Nanobody substitutions against an antibiotic biosynthesis monooxygenase

The target is an antibiotic biosynthesis monooxygenase from the Bacteroidota/Chlorobiota group.

Target sequence: MGSPLVRIVRLTLRPDAVDAFREIFEKAAPVIRSSPGCISLELWADARFPNIVTTHSRWENAEALEHYRSSPFFRQTWARTKTLFAAPPFAASHVVAG

Starting nanobody, numbered sequentially along the chain: EVQLQASGGGFVQPGGSLRLSCAASGATFSRSVMGWFRQAPGKEREFVSAIDGGEDGPHYYADSVKGRFTISRDNSKNTVYLQMNSLRAEDTATYYCAWNEDPQNFQNFEYWGQGTQVTVSS

This is the structural model for those sequences.
Amino acid sequence: MGSPLVRIVRLTLRPDAVDAFREIFEKAAPVIRSSPGCISLELWADARFPNIVTTHSRWENAEALEHYRSSPFFRQTWARTKTLFAAPPFAASHVVAG
Amino acid sequence: EVQLQASGGGFVQPGGSLRLSCAASGATFSRSVMGWFRQAPGKEREFVSAIDGGEDGPHYYADSVKGRFTISRDNSKNTVYLQMNSLRAEDTATYYCAWNEDPQNFQNFEYWGQGTQVTVSS
Repeated sequence: MGSPLVRIVRLTLRPDAVDAFREIFEKAAPVIRSSPGCISLELWADARFPNIVTTHSRWENAEALEHYRSSPFFRQTWARTKTLFAAPPFAASHVVAG
Repeated sequence: EVQLQASGGGFVQPGGSLRLSCAASGATFSRSVMGWFRQAPGKEREFVSAIDGGEDGPHYYADSVKGRFTISRDNSKNTVYLQMNSLRAEDTATYYCAWNEDPQNFQNFEYWGQGTQVTVSS
């Protein structure tokens, strides 16, 4: 039985790209939340720097996350999103250990 | 299983140029991030450059190499390149290519090549 995953993606946007990112996220979030096995999705903004954002999502298992990440929807959305970065993105997947 | 073969290192004088290549096998190349790291003796491995597999995906560089190094990739050959110009003594290191199937992660790479030595000395 697969363990739930917590997916963290941290993005450093160009300061002039924050509004463009918010538009992309607003349109994408309902689709992502509807993905099979997606439990939750939140967008976090750094408390001091609004161009540093984090998506926090929870998935029923690794297969659910990989299905989403392999989808044409993910590929199209990421292609648009990555044009907005000022620094390389970070991502990691976690299992709950405590 | 992904395997990475880095090549193109050598001895060069300051101000010279080298072009590194890293060929990958066993990978879905268009969804991958490929990068270059380097490690000088007695130092920690440091980031040099990275590129994702998208058609015109972004390129990233460490501040110490911006303007001198250019990363590129040829997806038809499953190969990433690092063009190194205006080389300096501090660029002396073993250069490693790295590969990651997660297109969102430019930091924690899953697979590493054996490395190729670059020595910049007069």

Every structure and outcome here is a computational prediction about the interface, and none comes from a laboratory measurement.

1. Pro58Gly in CDR2 and Asp102Glu in CDR3 are together predicted to be very harmful. In the starting design, the binder's Pro58 rests against the target's Lys82, and Asp102 forms salt bridges with the target's Arg7 and Arg69. The candidate cannot be placed reliably on the target, so its contacts are unknown. Glycine may loosen CDR2, and glutamate may carry the charge too far out for the two arginines, but the pairing leaves either explanation open. The starting design remains the parent sequence.

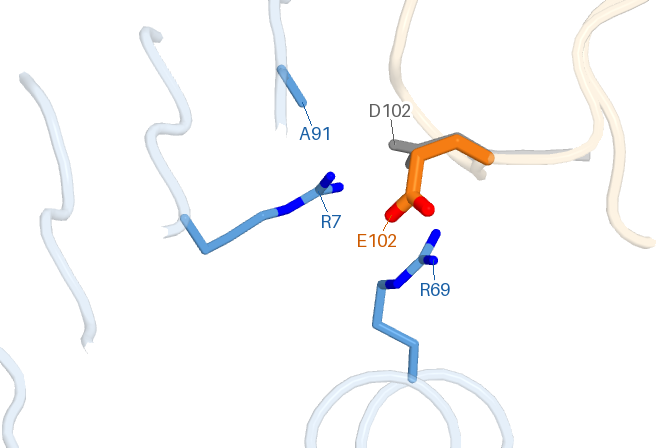
Asp102Glu near the target's Arg7, Arg69 and Ala91, with the candidate laid onto the earlier pose; the old side chain is gray, the new one orange and the target's residues blue. Dashes in these pictures mark polar contacts in a single prediction; only those that persist from model to model count as bonds in the text.

2. With Arg31Asn in CDR1 and Pro103Asp in CDR3, the modelled interface improves. Position 31 gives up a salt bridge to the target's Glu66 and now only grazes the target's Arg75. Position 103 trades contact with the target's Phe74 for a salt bridge to its Arg69, which also gains a hydrogen bond from the binder's Gln104. Removing a positive charge and adding a negative one plausibly suits this arginine-rich surface, although neither substitution can take the credit alone. Both are carried forward.

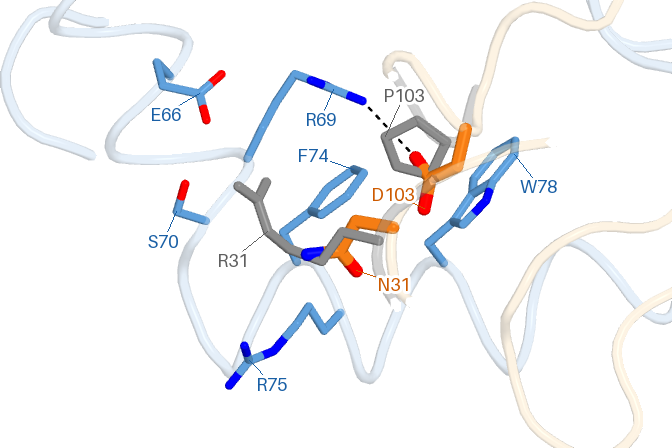
Pro103Asp and Arg31Asn, with the target's Glu66, Arg69, Ser70, Phe74, Arg75 and Trp78.

3. The candidate combining Asp52Asn in CDR2 with Asn105Phe in CDR3 is far inferior by the score. In the parent sequence, Asp52 lies against the target's Lys82 and forms a salt bridge with it, while Asn105 touches the target's Ala91 and hydrogen bonds to its backbone. No dependable binding mode emerges for the candidate. It lacks the charge that pairs with the lysine and puts a bulky ring where a small polar group met a strand, and either could be responsible. Neither is kept.

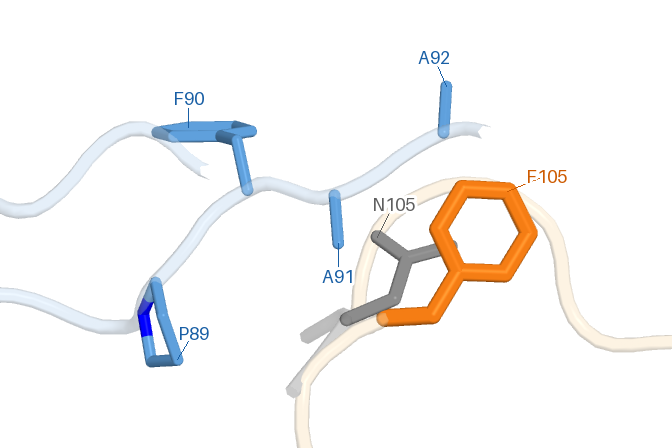
Asn105Phe beside the target's Pro89, Phe90, Ala91 and Ala92.

4. Gln104Glu is predicted to be harmful. The binder's Gln104 hydrogen bonds to the target's Arg7 and Arg69, sits against its Val9, Phe74 and Trp78, and makes a backbone-to-backbone hydrogen bond with its Ala91. Glutamate turns the arginine contacts into salt bridges and keeps both aromatic contacts, and the binder's Asp103 picks up a salt bridge to the target's Arg75. However, the Val9 contact and the backbone bond disappear. A neutral amide probably settles into this partly hydrophobic site better than a carboxylate, which is costly to strip of water. The parent sequence stands.

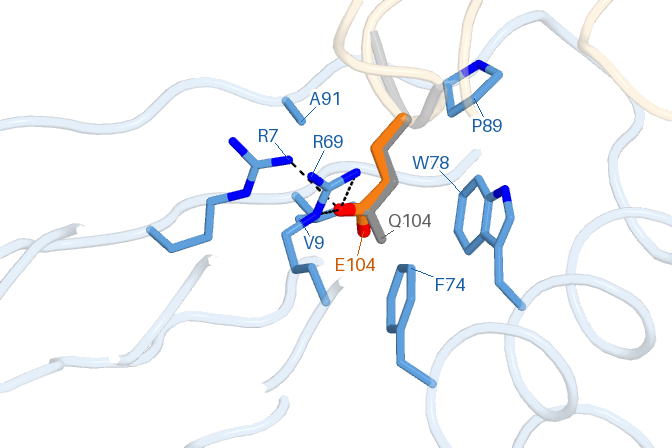
Gln104Glu among the target's Arg7, Val9, Arg69, Phe74, Trp78, Pro89 and Ala91.

5. When Asp102Thr and Asp103Asn are made together, the modelled interface deteriorates sharply. The parent sequence uses Asp102 to pair with the target's Arg7 and Arg69, and Asp103 to pair with Arg69 as well. With both charges gone, the position of the nanobody becomes uncertain. Neutral polar side chains seem a poor replacement for carboxylates here, though the share of each substitution is unresolved. Both aspartates stay.

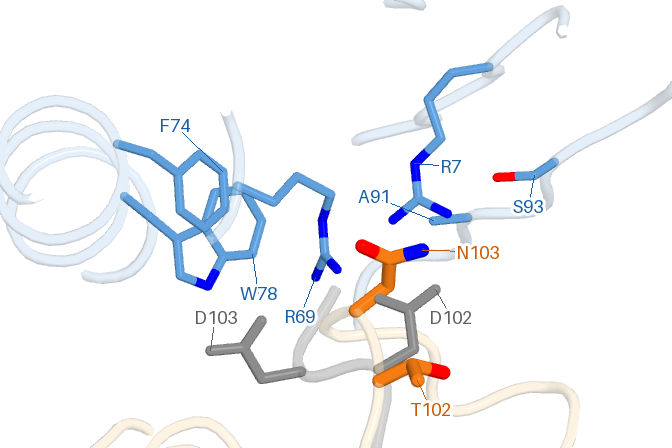
Asp103Asn and Asp102Thr, with the candidate laid onto the earlier pose and the target's Arg7, Arg69, Phe74, Trp78, Ala91 and Ser93 drawn.

6. Gln104Glu paired with Asn105Val is far inferior by the score. These neighbouring binder residues both hydrogen bond to the backbone of the target's Ala91 in the parent sequence, and the candidate yields no trustworthy complex. Gln104Glu alone caused a smaller setback in candidate 4, so valine appears to add to the damage, at least alongside glutamate. Its branched, nonpolar side chain may fit poorly beside the strand. The pair is dropped.

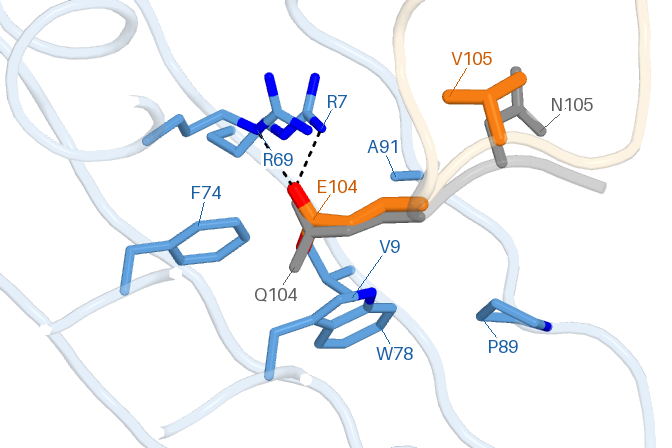
Gln104Glu and Asn105Val, with the target's Arg7, Val9, Arg69, Phe74, Trp78, Pro89 and Ala91.

7. Gly57Trp in CDR2 is predicted to be harmless, leaving the result about level. Glycine only brushes the target's Lys82, and tryptophan does no more despite its size. The salt bridge between the binder's Asp103 and the target's Arg75 appears again, without a net benefit. Position 57 seems to lie at the rim of the interface, where a large ring finds room but little to engage. The parent sequence keeps glycine.

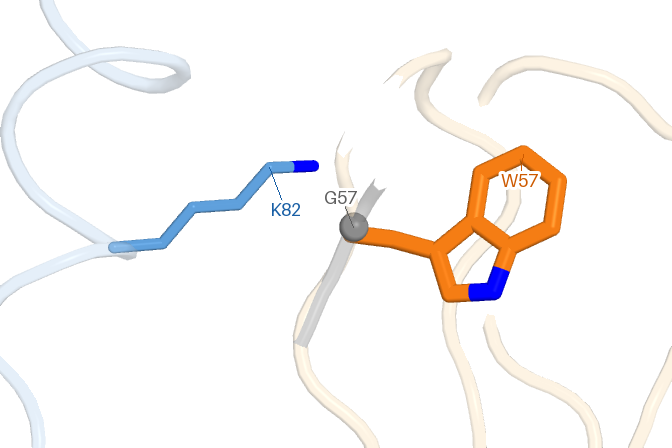
Gly57Trp near the target's Lys82.

8. Asp102Lys is predicted to be severely harmful. It replaces the carboxylate that bridges the target's Arg7 and Arg69 with a long, positively charged side chain, and no reliable complex results. Repulsion from the arginines, on top of the lost salt bridges, is the likely cause. This candidate isolates position 102, and it agrees with candidates 1 and 5 in suggesting a need for a short acidic residue. Asp102 is retained.

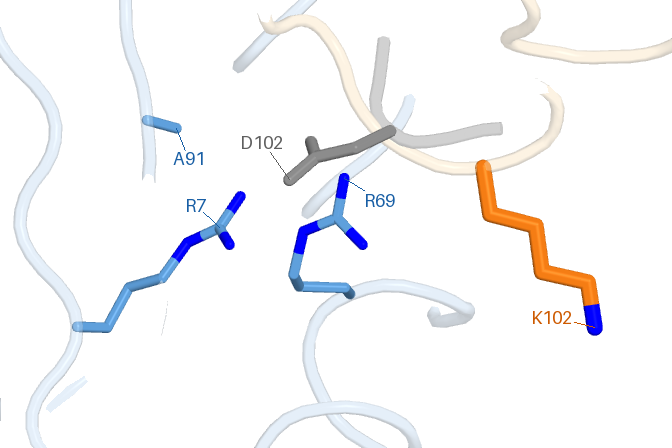
Asp102Lys near the target's Arg7, Arg69 and Ala91, with the candidate laid onto the earlier pose.

9. The candidate carrying Asn105Asp is superior by the score. Aspartate still rests against the target's Ala91, but loses the hydrogen bond that asparagine made to that residue's backbone. Elsewhere, the binder's Gln104 gains a backbone-to-backbone hydrogen bond with the target's Phe90, and Asp103 gains the salt bridge to the target's Arg75. That bridge also appeared in candidates 4 and 7, so it is unlikely to be the whole explanation. A side chain of nearly the same shape may let CDR3 align better with the target's strand while adding charge that suits the basic surface. This becomes the parent sequence.

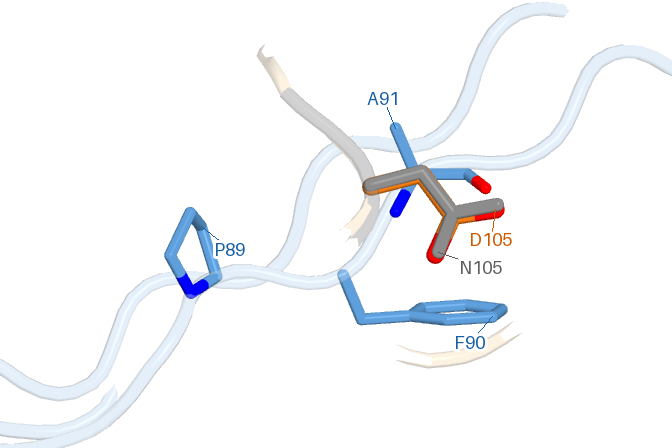
Asn105Asp beside the target's Pro89, Phe90 and Ala91.

10. With Asn108Val in CDR3, the modelled interface deteriorates. Asparagine makes only glancing contact with the target's Phe90, whereas valine sits firmly against it. Yet the binder's Gln104 loses its backbone hydrogen bonds to both Phe90 and Ala91 of the target. The added hydrophobic contact apparently does not repay the lost backbone pairing, which suggests that Asn108 helps set the shape of the loop. Valine is not adopted.

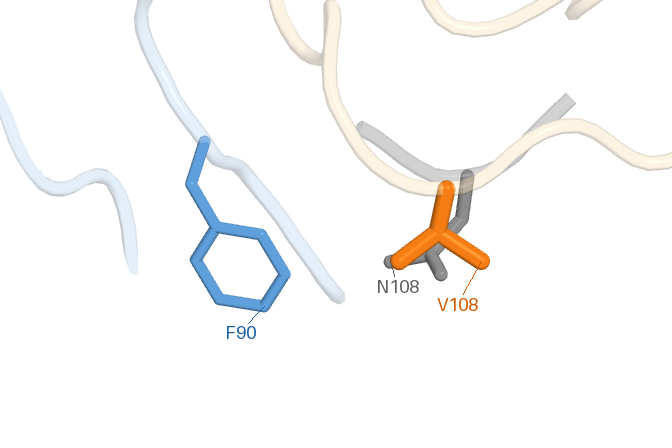
Asn108Val beside the target's Phe90.

11. Gln104Val is predicted to be strongly harmful. In the parent sequence, this glutamine reaches the target's Arg7, Arg69, Val9, Phe74 and Trp78, while its backbone pairs with the target's Phe90 and Ala91. The valine candidate has no well-defined placement. Valine could offer hydrophobic surface, but it is shorter and its side chain cannot hydrogen bond. Taken with the glutamate result, this suggests that the site needs length and a neutral polar tip together. Gln104 stays.

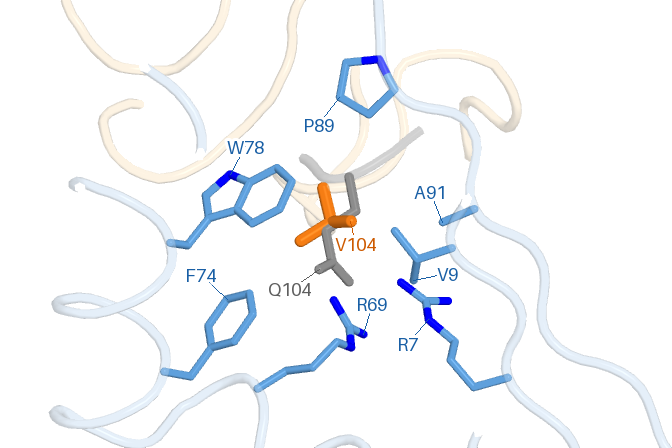
Gln104Val, with the target's Arg7, Val9, Arg69, Phe74, Trp78, Pro89 and Ala91.

12. Phe106Tyr in CDR3 is predicted to be helpful. Both rings lie against the target's Pro88 and Pro89, and both residues make a backbone-to-backbone hydrogen bond with Pro89. Aromatic rings generally stack well on proline, and tyrosine preserves that arrangement. Its hydroxyl may suit a partly exposed position, but the unchanged contacts do not explain the gain. Tyr106 joins the parent sequence.

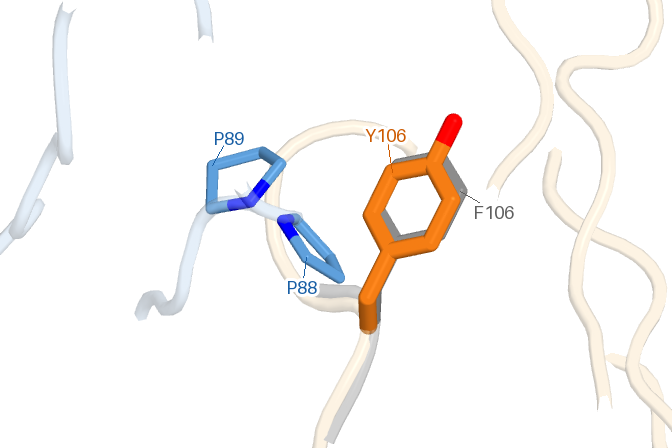
Phe106Tyr against the target's Pro88 and Pro89.

13. Asn31Ile gives a candidate that is inferior by the score. In the current parent sequence, Asn31 rests against the target's Arg75, while isoleucine keeps no consistent contact with the target. A branched hydrophobic side chain is probably a poor partner for this charged patch. The substitution is set aside.

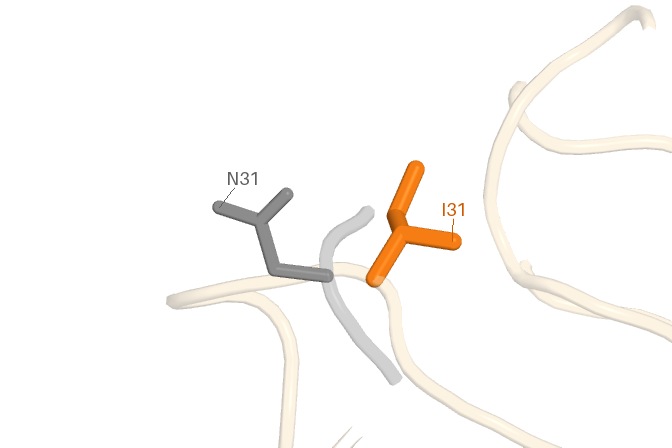
Asn31Ile, with the earlier binder laid onto the new pose and no target residue near enough to be drawn.

14. Asn31Asp is predicted to be harmless, with essentially no change in standing. Aspartate preserves the contact with the target's Arg75 and adds a salt bridge to it. The bridge may bring little because it competes with water, or because the binder's Asp103 already pairs with that arginine in the parent sequence. Compared with isoleucine, either small polar residue seems to serve. Asn31 remains.

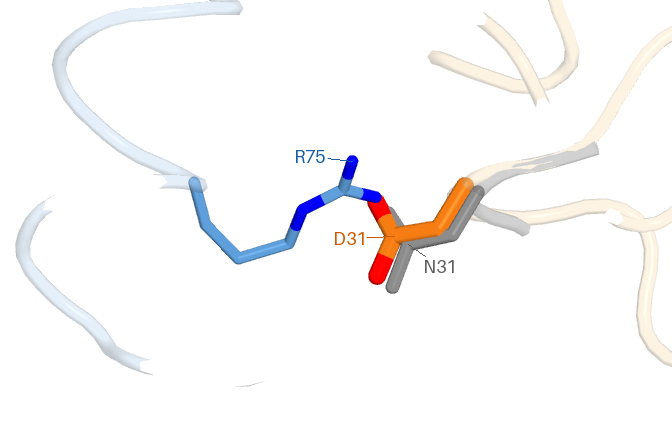
Asn31Asp beside the target's Arg75.

15. Asn108Gly makes the modelled interface deteriorate greatly. The light contact with the target's Phe90 vanishes, and the binder's Gln104 loses its backbone hydrogen bond to the target's Ala91. These losses seem modest for so large a setback, and glycine may also make CDR3 too flexible. Both replacements at position 108 disturb the backbone pairing of Gln104, which points to a structural role for the asparagine. The parent sequence is unchanged.

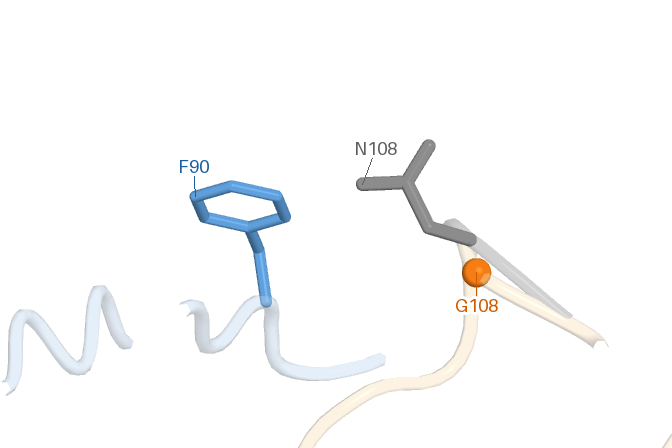
Asn108Gly near the target's Phe90.

16. Asp105Glu is predicted to be harmful. The longer side chain only skims the target's Ala91, and contacts shift along the loop. The binder's Asp103 gains side-chain and backbone hydrogen bonds with the target's Trp78 and a salt bridge to its Lys82, but loses the bridge to its Arg69. The binder's Asp102 also parts from the target's Arg7, and Gln104 from the target's Val9. Since the charge is the same, the extra methylene probably displaces CDR3 from its preferred seat. Asp105 is kept.

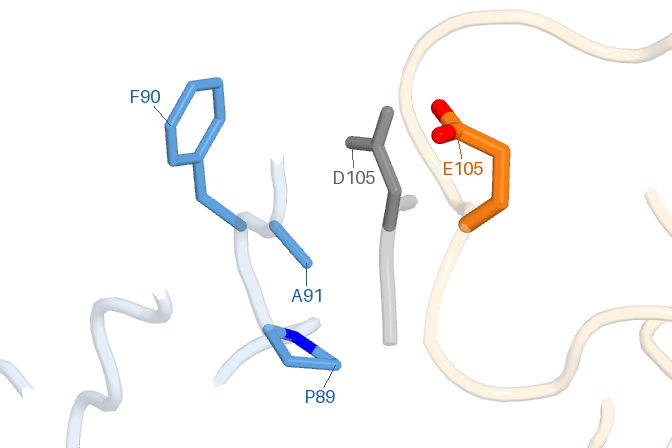
Asp105Glu beside the target's Pro89, Phe90 and Ala91.

The best design overall is candidate 12, which carries Arg31Asn, Pro103Asp, Asn105Asp and Phe106Tyr. It is far superior to the starting design by the score, and its interface is predicted with confidence.

Final sequence: EVQLQASGGGFVQPGGSLRLSCAASGATFSNSVMGWFRQAPGKEREFVSAIDGGEDGPHYYADSVKGRFTISRDNSKNTVYLQMNSLRAEDTATYYCAWNEDDQDYQNFEYWGQGTQVTVSS

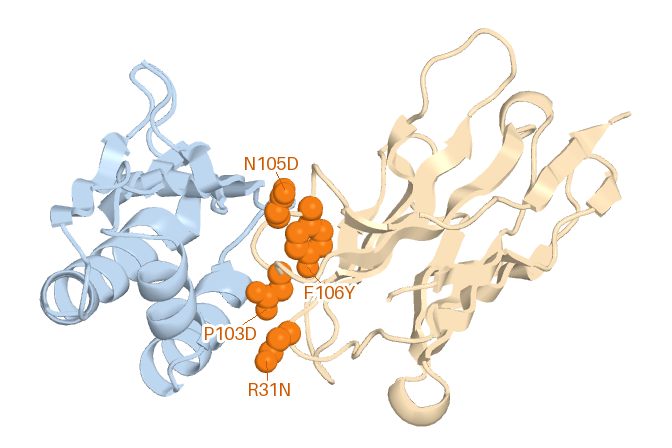
The whole final complex, with the target in pale blue, the binder in pale orange and the side chains that differ from the start as orange spheres.

Against this target, the predictions favor an interface carried by CDR3, with short acidic side chains facing the arginines. The binder's Asp102 pairs with the target's Arg7 and Arg69, and Asp103 with its Arg69 and Arg75. Position 104 is best served by glutamine, which hydrogen bonds to Arg7 and Arg69, fits against the target's Val9, Phe74 and Trp78, and pairs its backbone with the target's Phe90 and Ala91. Position 105 prefers a short aspartate beside Ala91, and position 106 prefers tyrosine to phenylalanine over the target's Pro88 and Pro89. Asn108 is worth keeping for its apparent support of the loop.

Outside CDR3, the predictions favor asparagine or aspartate at binder position 31, beside the target's Arg75. The binder's Asp52 and Pro58 meet the target's Lys82, but were only changed in pairs, so their individual importance is uncertain. Two further contacts were never tested: the binder's Tyr60 with the target's Ala87 and Pro88, and Gln107 with the target's Phe90.

The predictions argue against a positive charge at binder position 102, neutralizing 102 and 103 together, glutamate or valine at 104, a longer acid at 105, valine or glycine at 108, and isoleucine at 31. In these models, an extra salt bridge or hydrophobic contact does not pay when it comes at the cost of the backbone pairing or the central contacts of CDR3.